The target was the sulfurtransferase complex subunit TusB.

Target sequence: MINSDLRVQETESRNAEDSKRHIFLLTKPPGSERTKLCLRLVERTEDAVLYLAGDGVFNLLGDSLDVLAATMQSPVRIYACREDMQARGVKSAGKATVLDDFYDRMVADMMDERNKAYSF

Starting antibody Fv, with heavy chain (HC) and light chain (LC) each numbered sequentially: VH: QVQLVQSGAEVKKPGASVKVSCKASGYNITDYPTNWMRQAPGQGLEWMGWIVPKAGKTTYADKFQGRVTFTLDTSISTAYMELSRLRSDDTAVYYCARFSEEHKYLPNLVIWGQGTLVTVSS VL: DVVMTQSPLSLPVTLGQPASISCRSSQSFLRSNGNTYLHWYLQKPGQSPQLLIYEVSNRASGVPDRFSGSGSGTDFTLKISRVEAEDVGVYYCMQARKFPFTFGQGTKLEIK

This is the structural model for those sequences.
């Protein structure tokens, strides 16, 4: 017996899931267990945005974000706080969009009801 | 200036392999993913996949998985695409391309090679 | 795979007149919060594709302001306010939100 109602339900459910963005705030440096968890969740998440703040900007150094790029399920937008980078002597090397209005944008995204927010 | 220069046209028989080169100048090839696309004559564009140099990882579109290999030779700033077990429907112009300088991993292909025609015929 | 469907596939236009090209995606993932990875390319005869519009509505460097992009959800539009001879070629939309990245079939713009 073939049930066409199941096909309709799966299609509608999939469309609803695609309407949300997942906002990840990462404040921990490379090597932290919380950083490892964050990046593994980001790589398995569709429609993810990654905000790098505080010591999280150190993830612009080394290969962590290059590995993410190779393993992610869909392209991830990465933002970094210019203030936090300058305070730490970090340059993006083109790995992130550097923002002057980082906290304003990050808070707006995290507080948006349409988004799911995660802090690390 | 930033540019990608590809190897010349090739004629191959079915069952053979082809290896197309893509030489980068004006930037360090290890700083950007290299994307590969193809376009059959009179047809649209098709993304084949990319290679991320520092991770040493590749992503292939499912259609090409098992037949295509992307590699790099960083000493001569060159990316390679090798397609094996060629069929007549692999006849196409093959392109390499790179994302914008401001967003190395965001997918807005800005710099394209000139294309390499590969003809597969008996 | 996300299917991108363009219309029309052939677009003859009189010089100086406007043109409009439609692109529809098979999935609505492209409507998330300003990160809509929907791009437009022009491939002029005998040339490699060149980026015209990125992320729905942003003109790439050096692209004349007679080109504009708009849209949301699954429906996107490229408009040319006044077609010039140099605009001849094939226009492609591209989604880059999900792997594999996919292109529309192309719209061939020709001068009548």
């Amino acid at each position: 017996m073939i049930n066409s109602d199941l096909r309709v339900q799966e299609t509608e459910s999939r469309n609803a899931e695609d309407s949300k963005r997942h906002i990840f705030l990462l404040t921990k440096p490379p090597g932290s267990e919380r950083t490892k968890l964050c990046l593994r969740l980001v790589e398995r998440t569709e429609d993810a945005v990654l905000y790098l703040a505080g010591d999280g900007v150190f993830n612009l150094l080394g290969d962590s974000l290059d590995v993410l790029a190779a393993t992610m399920q869909s392209p991830v937008r990465i933002y970094a706080c210019r203030e936090d980078m300058q305070a730490r002597g970090v340059k993006s090397a083109g790995k992130a969009t550097v923002l002057d209005d980082f906290y304003d944008r990050m808070v707006a995204d995290m507080m948006d009801e349409r988004n799911k927010a995660y802090s690390f | 200036q930033v540019q990608l220069v590809q190897s010349g046209a090739e004629v191959k028989k079915p069952g053979a392999s082809v290896k197309v080169s893509c030489k980068a100048s004006g930037y360090n090839i290890t700083d950007y993913p290299t994307n590969w696309m193809r376009q059959a004559p009179g047809q649209g564009l098709e993304w084949m996949g990319w290679i991320v140099p520092k991770a040493g990882k590749t992503t292939y579109a499912d259609k090409f998985q098992g037949r295509v290999t992307f590699t790099l030779d960083t000493s001569i700033s060159t990316a390679y695409m090798e397609l094996s077990r060629l069929r007549s429907d692999d006849t196409a112009v093959y392109y390499c391309a790179r994302f914008s300088e401001e967003h190395k991993y965001l997918p807005n292909l800005v710099i394209w090679g000139q294309g390499t025609l590969v003809t597969v015929s008996s | 795979d996300v299917v991108m469907t363009q219309s029309p596939l052939s677009l003859p236009v009189t010089l100086g007149q406007p043109a409009s090209i439609s692109c529809r995606s098979s999935q609505s993932f492209l409507r998330s919060n300003g990160n809509t990875y929907l791009h437009w390319y022009l491939q002029k005869p005998g040339q490699s594709p060149q980026l015209l519009i990125y992320e729905v509505s942003n003109r790439a460097s050096g692209v004349p302001d007679r080109f504009s992009g708009s849209g949301s959800g699954t429906d996107f539009t490229l408009k040319i306010s006044r077609v010039e001879a140099e605009d001849v070629g094939v226009y492609y939309c591209m989604q880059a939100r999900k792997f594999p990245f996919t292109f529309g079939q192309g719209t061939k713009l020709e001068i009548k």

All structures and binding effects described here were computed, and would need to be confirmed by experiment.

The first trial combined LC S32K/K98H. LC S32 had no stable contact with the target, while LC K98, in CDR-L3, formed a salt bridge with target E46. The variant was predicted to bind far worse than the starting design and was set aside. No reliable model of the complex emerged, so contacts could not explain the loss.

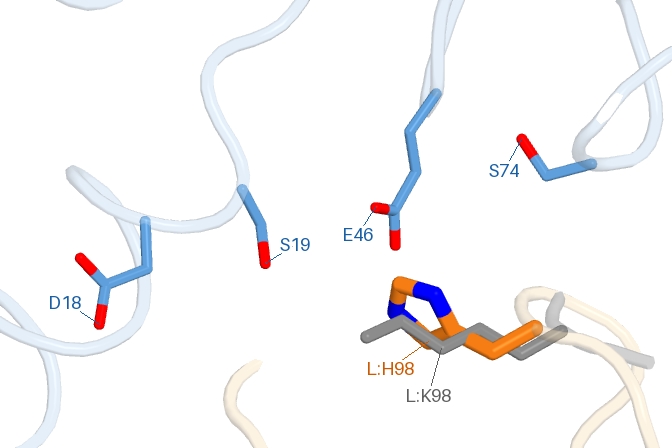
LC K98H near target E46 and S74, with the old side chain in gray, the new one in orange and target residues in blue. Each close-up shows one of several predicted models, with close polar atoms joined by dashes; a bond that most other predictions lack is treated as absent in the text.

Trial 2 paired HC Y105M with LC G34D. The CDR-H3 tyrosine hydrogen-bonded to target D66 and lay against D66 and A69; the glycine only grazed target R21. Computed binding went down. Methionine touched target A69 and K95 but gave up D66, and the aspartate made only marginal contact with target R21 and R114. The lost hydrogen bond was a plausible cause, although the two substitutions were not separated.

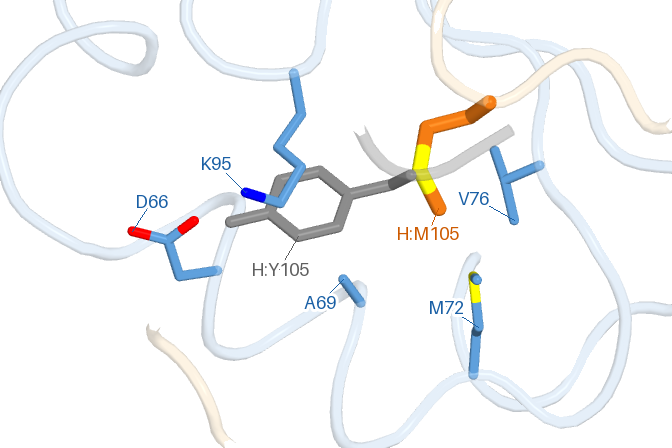
HC Y105M with target D66, A69 and K95.

In trial 3, LC S28L replaced a CDR-L1 serine that had no consistent target partner. Predicted binding was essentially unchanged, and the starting design was retained. The leucine reached target A16 and E17, but this added contact apparently contributed little.

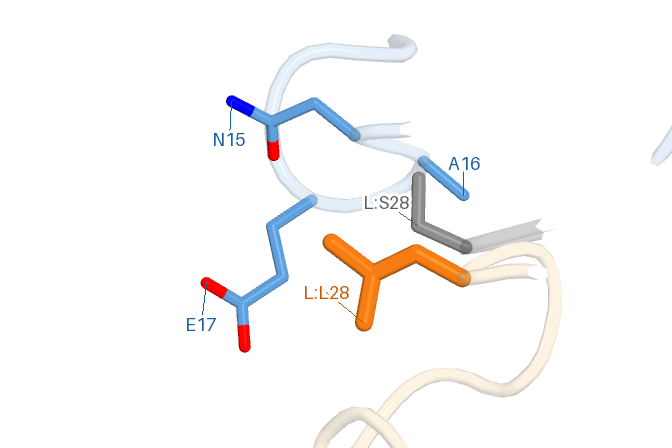
LC S28L beside target N15, A16 and E17.

Trial 4 introduced HC V52F/K104Y. The CDR-H2 valine rested on target A70. The CDR-H3 lysine hydrogen-bonded to the backbone of target A93 and lay against G94, to which it also made a backbone-to-backbone hydrogen bond. The pair was strongly disfavored by the calculation. No dependable binding geometry was found; either aromatic ring might have been too bulky for its site.

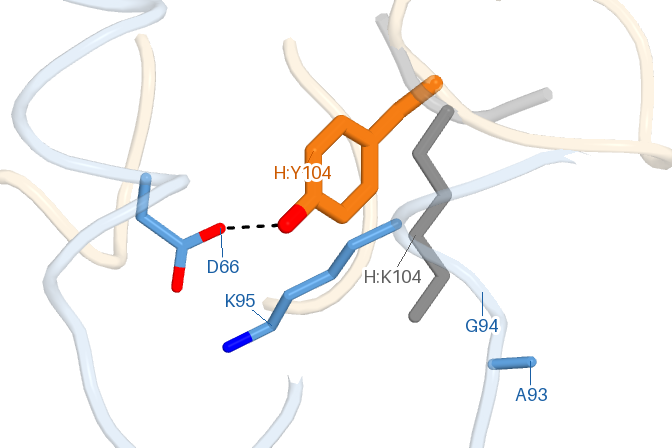
HC K104Y with target A93, G94 and K95.

Trial 5 tested LC K98H alone, replacing the lysine that paired with target E46. This variant was expected to be a weaker binder than the starting design. Histidine still touched target E46 and hydrogen-bonded to it, and HC K54 gained contact with target D63. Because histidine is mostly uncharged at neutral pH, the result suggested that a hydrogen bond was a poor replacement for the ion pair.

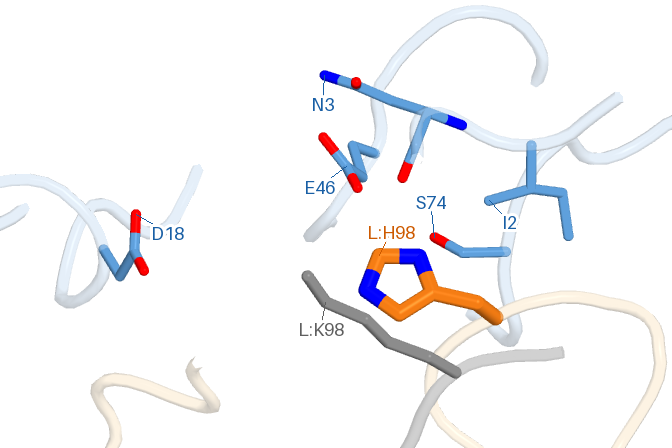
LC K98H with target D18, E46 and S74.

LC S28N/S32T, in trial 6, exchanged two CDR-L1 serines that lacked persistent target contacts. The variant performed about as well as the starting design in silico and was not adopted. Asparagine brushed target E17 and S19, threonine brushed target R21, and LC N35 gained a backbone hydrogen bond to that arginine. These polar side chains probably remained too loosely engaged to matter.

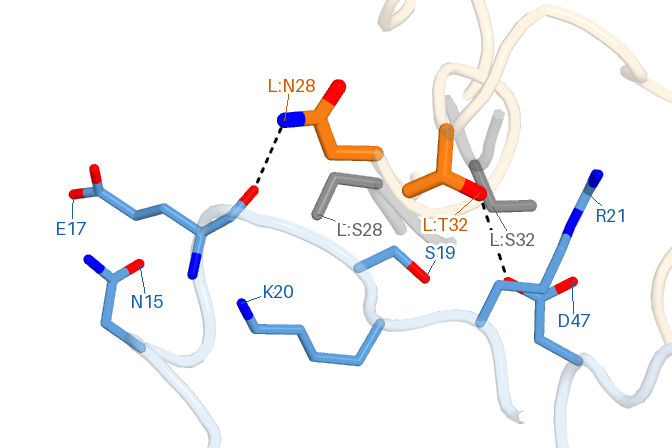
LC S28N/S32T near target E17, S19 and R21.

Trial 7 combined HC L106F with LC R31Y. The leucine lay against target R77, and the arginine made glancing contact with target S19. Computed binding held roughly level, so neither substitution was kept. Phenylalanine preserved the contact with target R77, while tyrosine met target R21 and hydrogen-bonded to D47. The contacts did not explain why these additions brought no net benefit.

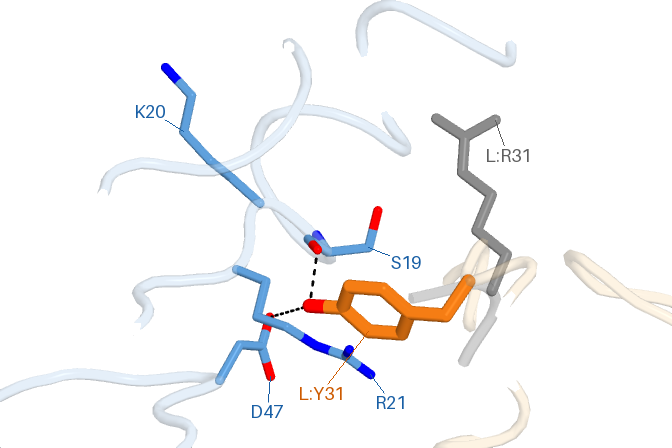
LC R31Y near target S19, R21 and D47, with the old binder superimposed on the new pose.

In trial 8, LC N33D changed a CDR-L1 asparagine that lightly touched target R21, D112 and N115. The variant was predicted to bind better and became the best design so far. Aspartate, almost the same shape but negatively charged, formed salt bridges with target R21 and R114. Their attraction apparently outweighed any repulsion from nearby target D112.

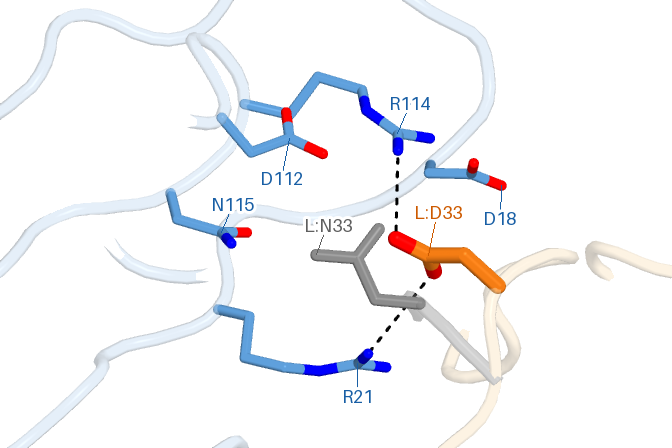
LC N33D among target R21, D112, R114 and N115.

Trial 9 added LC R97Y to that design, replacing a CDR-L3 arginine that lay against target D47 in a salt bridge. It underperformed in silico and was dropped. Tyrosine only skimmed target S74 and P75, and the binder shifted. LC Y37 gained contact with target R77, but HC L106 and HC P107 left target R77 and P75, respectively, and LC R31 lost a hydrogen bond to target N115. The positive charge had probably helped to position the antibody at this acidic patch.

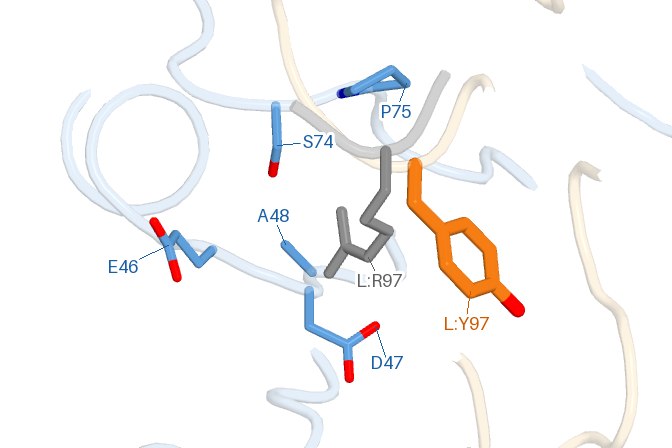
LC R97Y with target E46, D47, S74 and P75.

HC Y105H, in trial 10, altered the tyrosine that hydrogen-bonded to target D66 and rested against D66 and A69. Computed binding fell sharply. The complex could not be modelled with confidence, so any explanation was tentative, but the shorter, more polar histidine may have been unable to supply both the packing and the hydrogen bond.

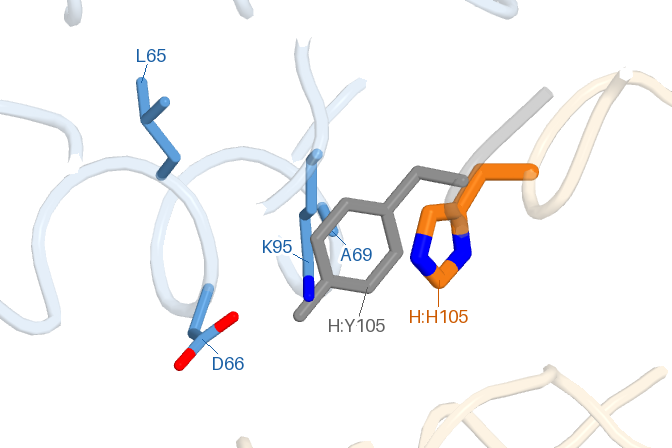
HC Y105H near target L65, D66 and A69.

Trial 11 made LC Y37L in CDR-L1, where the tyrosine lay at the edge of contact with target P75, V76 and R77. The calculation disfavored the substitution. Leucine settled against target P75, HC K54 formed a salt bridge with target D63, and LC L30 reached target D47. However, LC N35 lost its hydrogen bond to target R77, and LC F99 parted from target M72. The tyrosine may have mattered by supporting its neighbors.

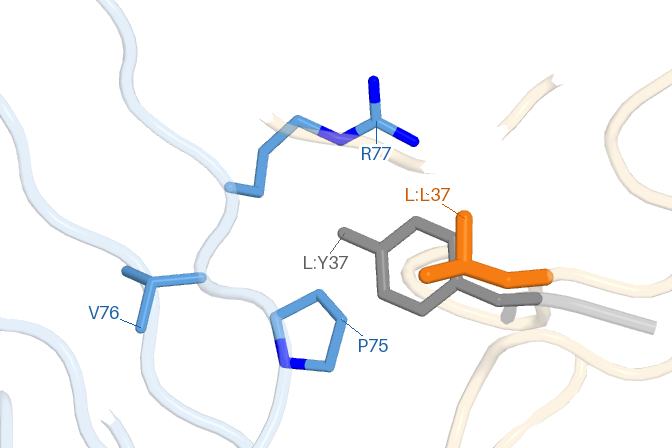
LC Y37L beside target P75, V76 and R77.

In trial 12, HC K104I replaced the lysine that lay against target G94 and shared a backbone hydrogen bond with it. The variant outperformed the best design so far in silico and was carried forward. Isoleucine kept both interactions and also touched target K95. Elsewhere, LC R97 met target E46, and HC K54 approached the like-charged target K95. A nonpolar side chain at HC position 104 plausibly suited the neighboring target lysine better than another positive charge.

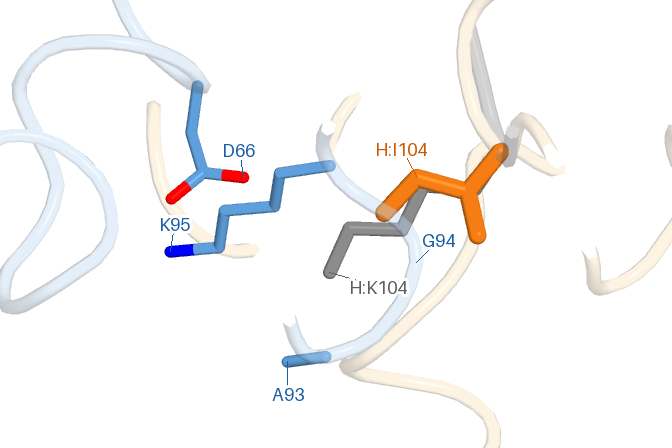
HC K104I with target A93, G94 and K95.

Trial 13 tested LC F99Y in CDR-L3, where phenylalanine lay along target M72, Q73, S74 and P75. Computed binding went up, and the substitution was kept. Tyrosine retained all of these partners except M72. HC W50 moved from target M72 to A69, HC K57 reached target T71, and LC F101 left target P75. The hydroxyl may have suited this partly polar loop, or the benefit may have come from the adjustments around it.

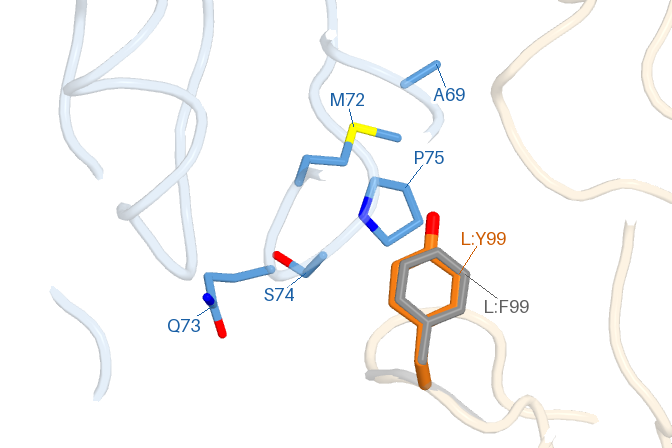
LC F99Y along target M72, Q73, S74 and P75.

LC L30I/F101L, in trial 14, changed residues in CDR-L1 and CDR-L3 that by then had no stable target contact. The result was expected to be a stronger binder, and both substitutions joined the best design so far. Isoleucine touched target S19, while leucine remained unengaged. HC A55 gained contact with target D66, LC Y37 met target R77, and LC R31 hydrogen-bonded to the backbone of target R114, although LC R97 lost its salt bridge to target D47. Subtle reseating of the loops was a possible explanation, but neither substitution could be credited alone.

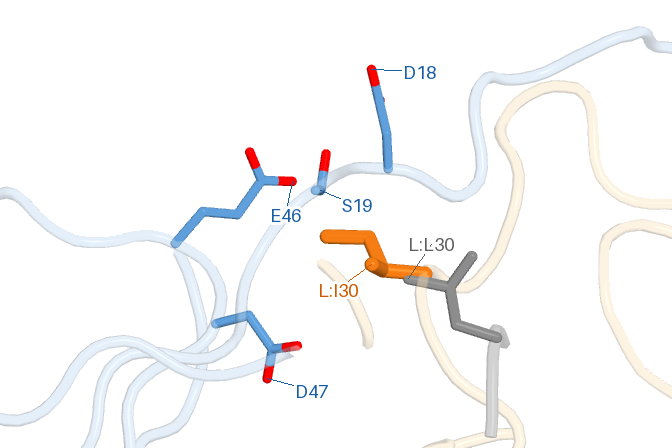
LC L30I near target D18, S19 and D47.

Trial 15 made HC H103W/I104V in CDR-H3. The histidine hydrogen-bonded to target T97, and the isoleucine held target G94 through packing and a backbone hydrogen bond. The variant was predicted to bind worse and was discarded. The binder shifted, placing tryptophan against target D66 and A69 and valine against target L65 and A69, while HC Y105 lost its hold on target D66. The new packing probably failed to compensate for the loop's lost hydrogen bonds.

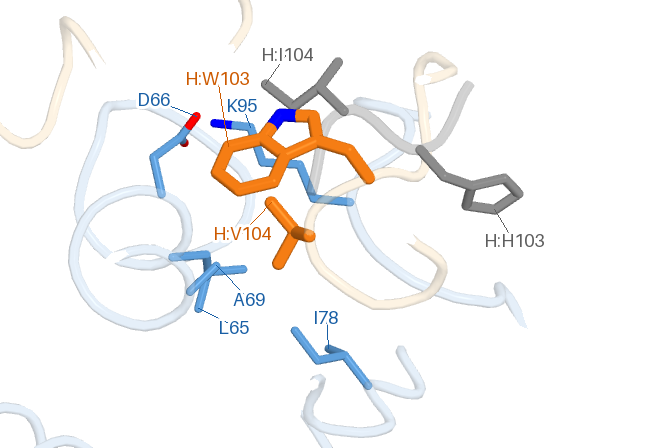
HC H103W/I104V near target L65, D66 and A69, with the old binder superimposed on the new pose.

Trial 16 paired HC Y105W with LC Y37R. The HC tyrosine contacted target D66 and A69, hydrogen-bonding to D66; the LC tyrosine contacted target P75 and R77, hydrogen-bonding to R77. The combination underperformed in silico by a wide margin. Tryptophan spread across target L65, D66, A69, I78 and K95 without the hydrogen bond. Arginine bonded to the backbone of target P75 but brought positive charge close to R77, and LC D33 lost its salt bridge to target R114. Repulsion and lost polar contacts could both have contributed.

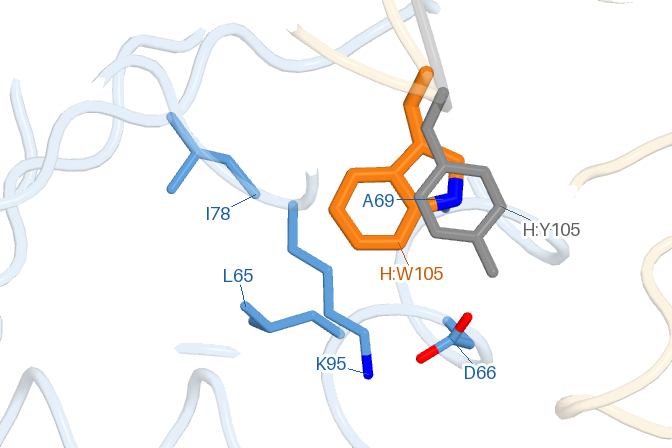
HC Y105W among target L65, D66, A69, I78 and K95.

In trial 17, HC Y105D put a carboxylate in place of the ring that engaged target D66 and A69. This variant was expected to be a much weaker binder and was not retained. In a shifted pose, the aspartate formed a salt bridge with target R77 and hydrogen bonds to target T97 and the I78 backbone, while HC I104 lost its backbone bond to target G94. Removing the ring and placing an acid near target D66 probably displaced the loop.

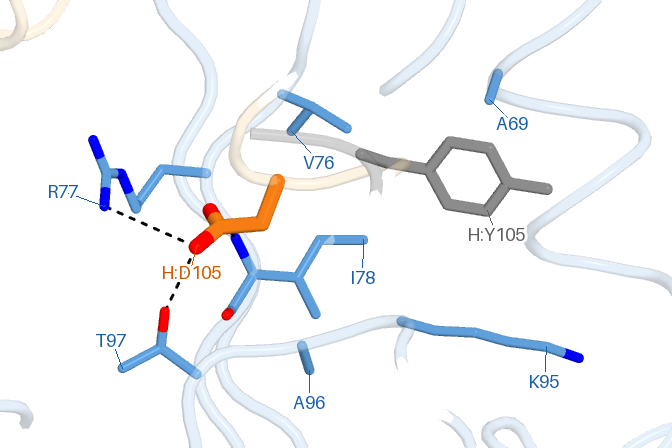
HC Y105D with target R77, I78 and T97.

The best design overall came from trial 14 and carried HC K104I and LC L30I/N33D/F99Y/F101L. It was predicted to bind far better than the starting design, with a confidently modelled interface.

Final sequence: VH: QVQLVQSGAEVKKPGASVKVSCKASGYNITDYPTNWMRQAPGQGLEWMGWIVPKAGKTTYADKFQGRVTFTLDTSISTAYMELSRLRSDDTAVYYCARFSEEHIYLPNLVIWGQGTLVTVSS VL: DVVMTQSPLSLPVTLGQPASISCRSSQSFIRSDGNTYLHWYLQKPGQSPQLLIYEVSNRASGVPDRFSGSGSGTDFTLKISRVEAEDVGVYYCMQARKYPLTFGQGTKLEIK

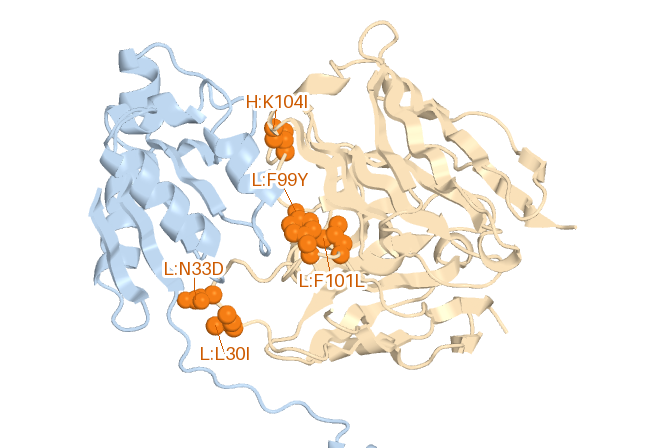
The final complex, with the target in pale blue, the binder in pale orange and side chains that differ from the start as orange spheres.

Taken together, the predictions favored a light chain that matched the target's local charges. Aspartate suited LC position 33, facing target R21 and R114, while LC R97 and LC K98 supplied positive charge at the acidic target E46 and D47, both pairing with E46 in the final model. Target R77 was held by a salt bridge from LC E55, hydrogen bonds from LC N35 and LC Y37, and packing from HC L106. Tyrosine was preferred to phenylalanine at LC position 99, beside target Q73 and P75.

In the heavy chain, the calculation favored tyrosine at position 105, combining packing on the target helix at D66 and A69 with a hydrogen bond to D66; every variant that replaced it fared worse. Isoleucine was preferred to lysine at HC position 104, with its backbone bonded to target G94 and the adjacent HC H103 bonded to target T97. The predictions argued against removing the CDR-L3 positive charges, replacing LC Y37, or trading the hydrogen bonds of CDR-H3 for bulkier packing, and they showed little return from added contacts at LC positions 28 and 32.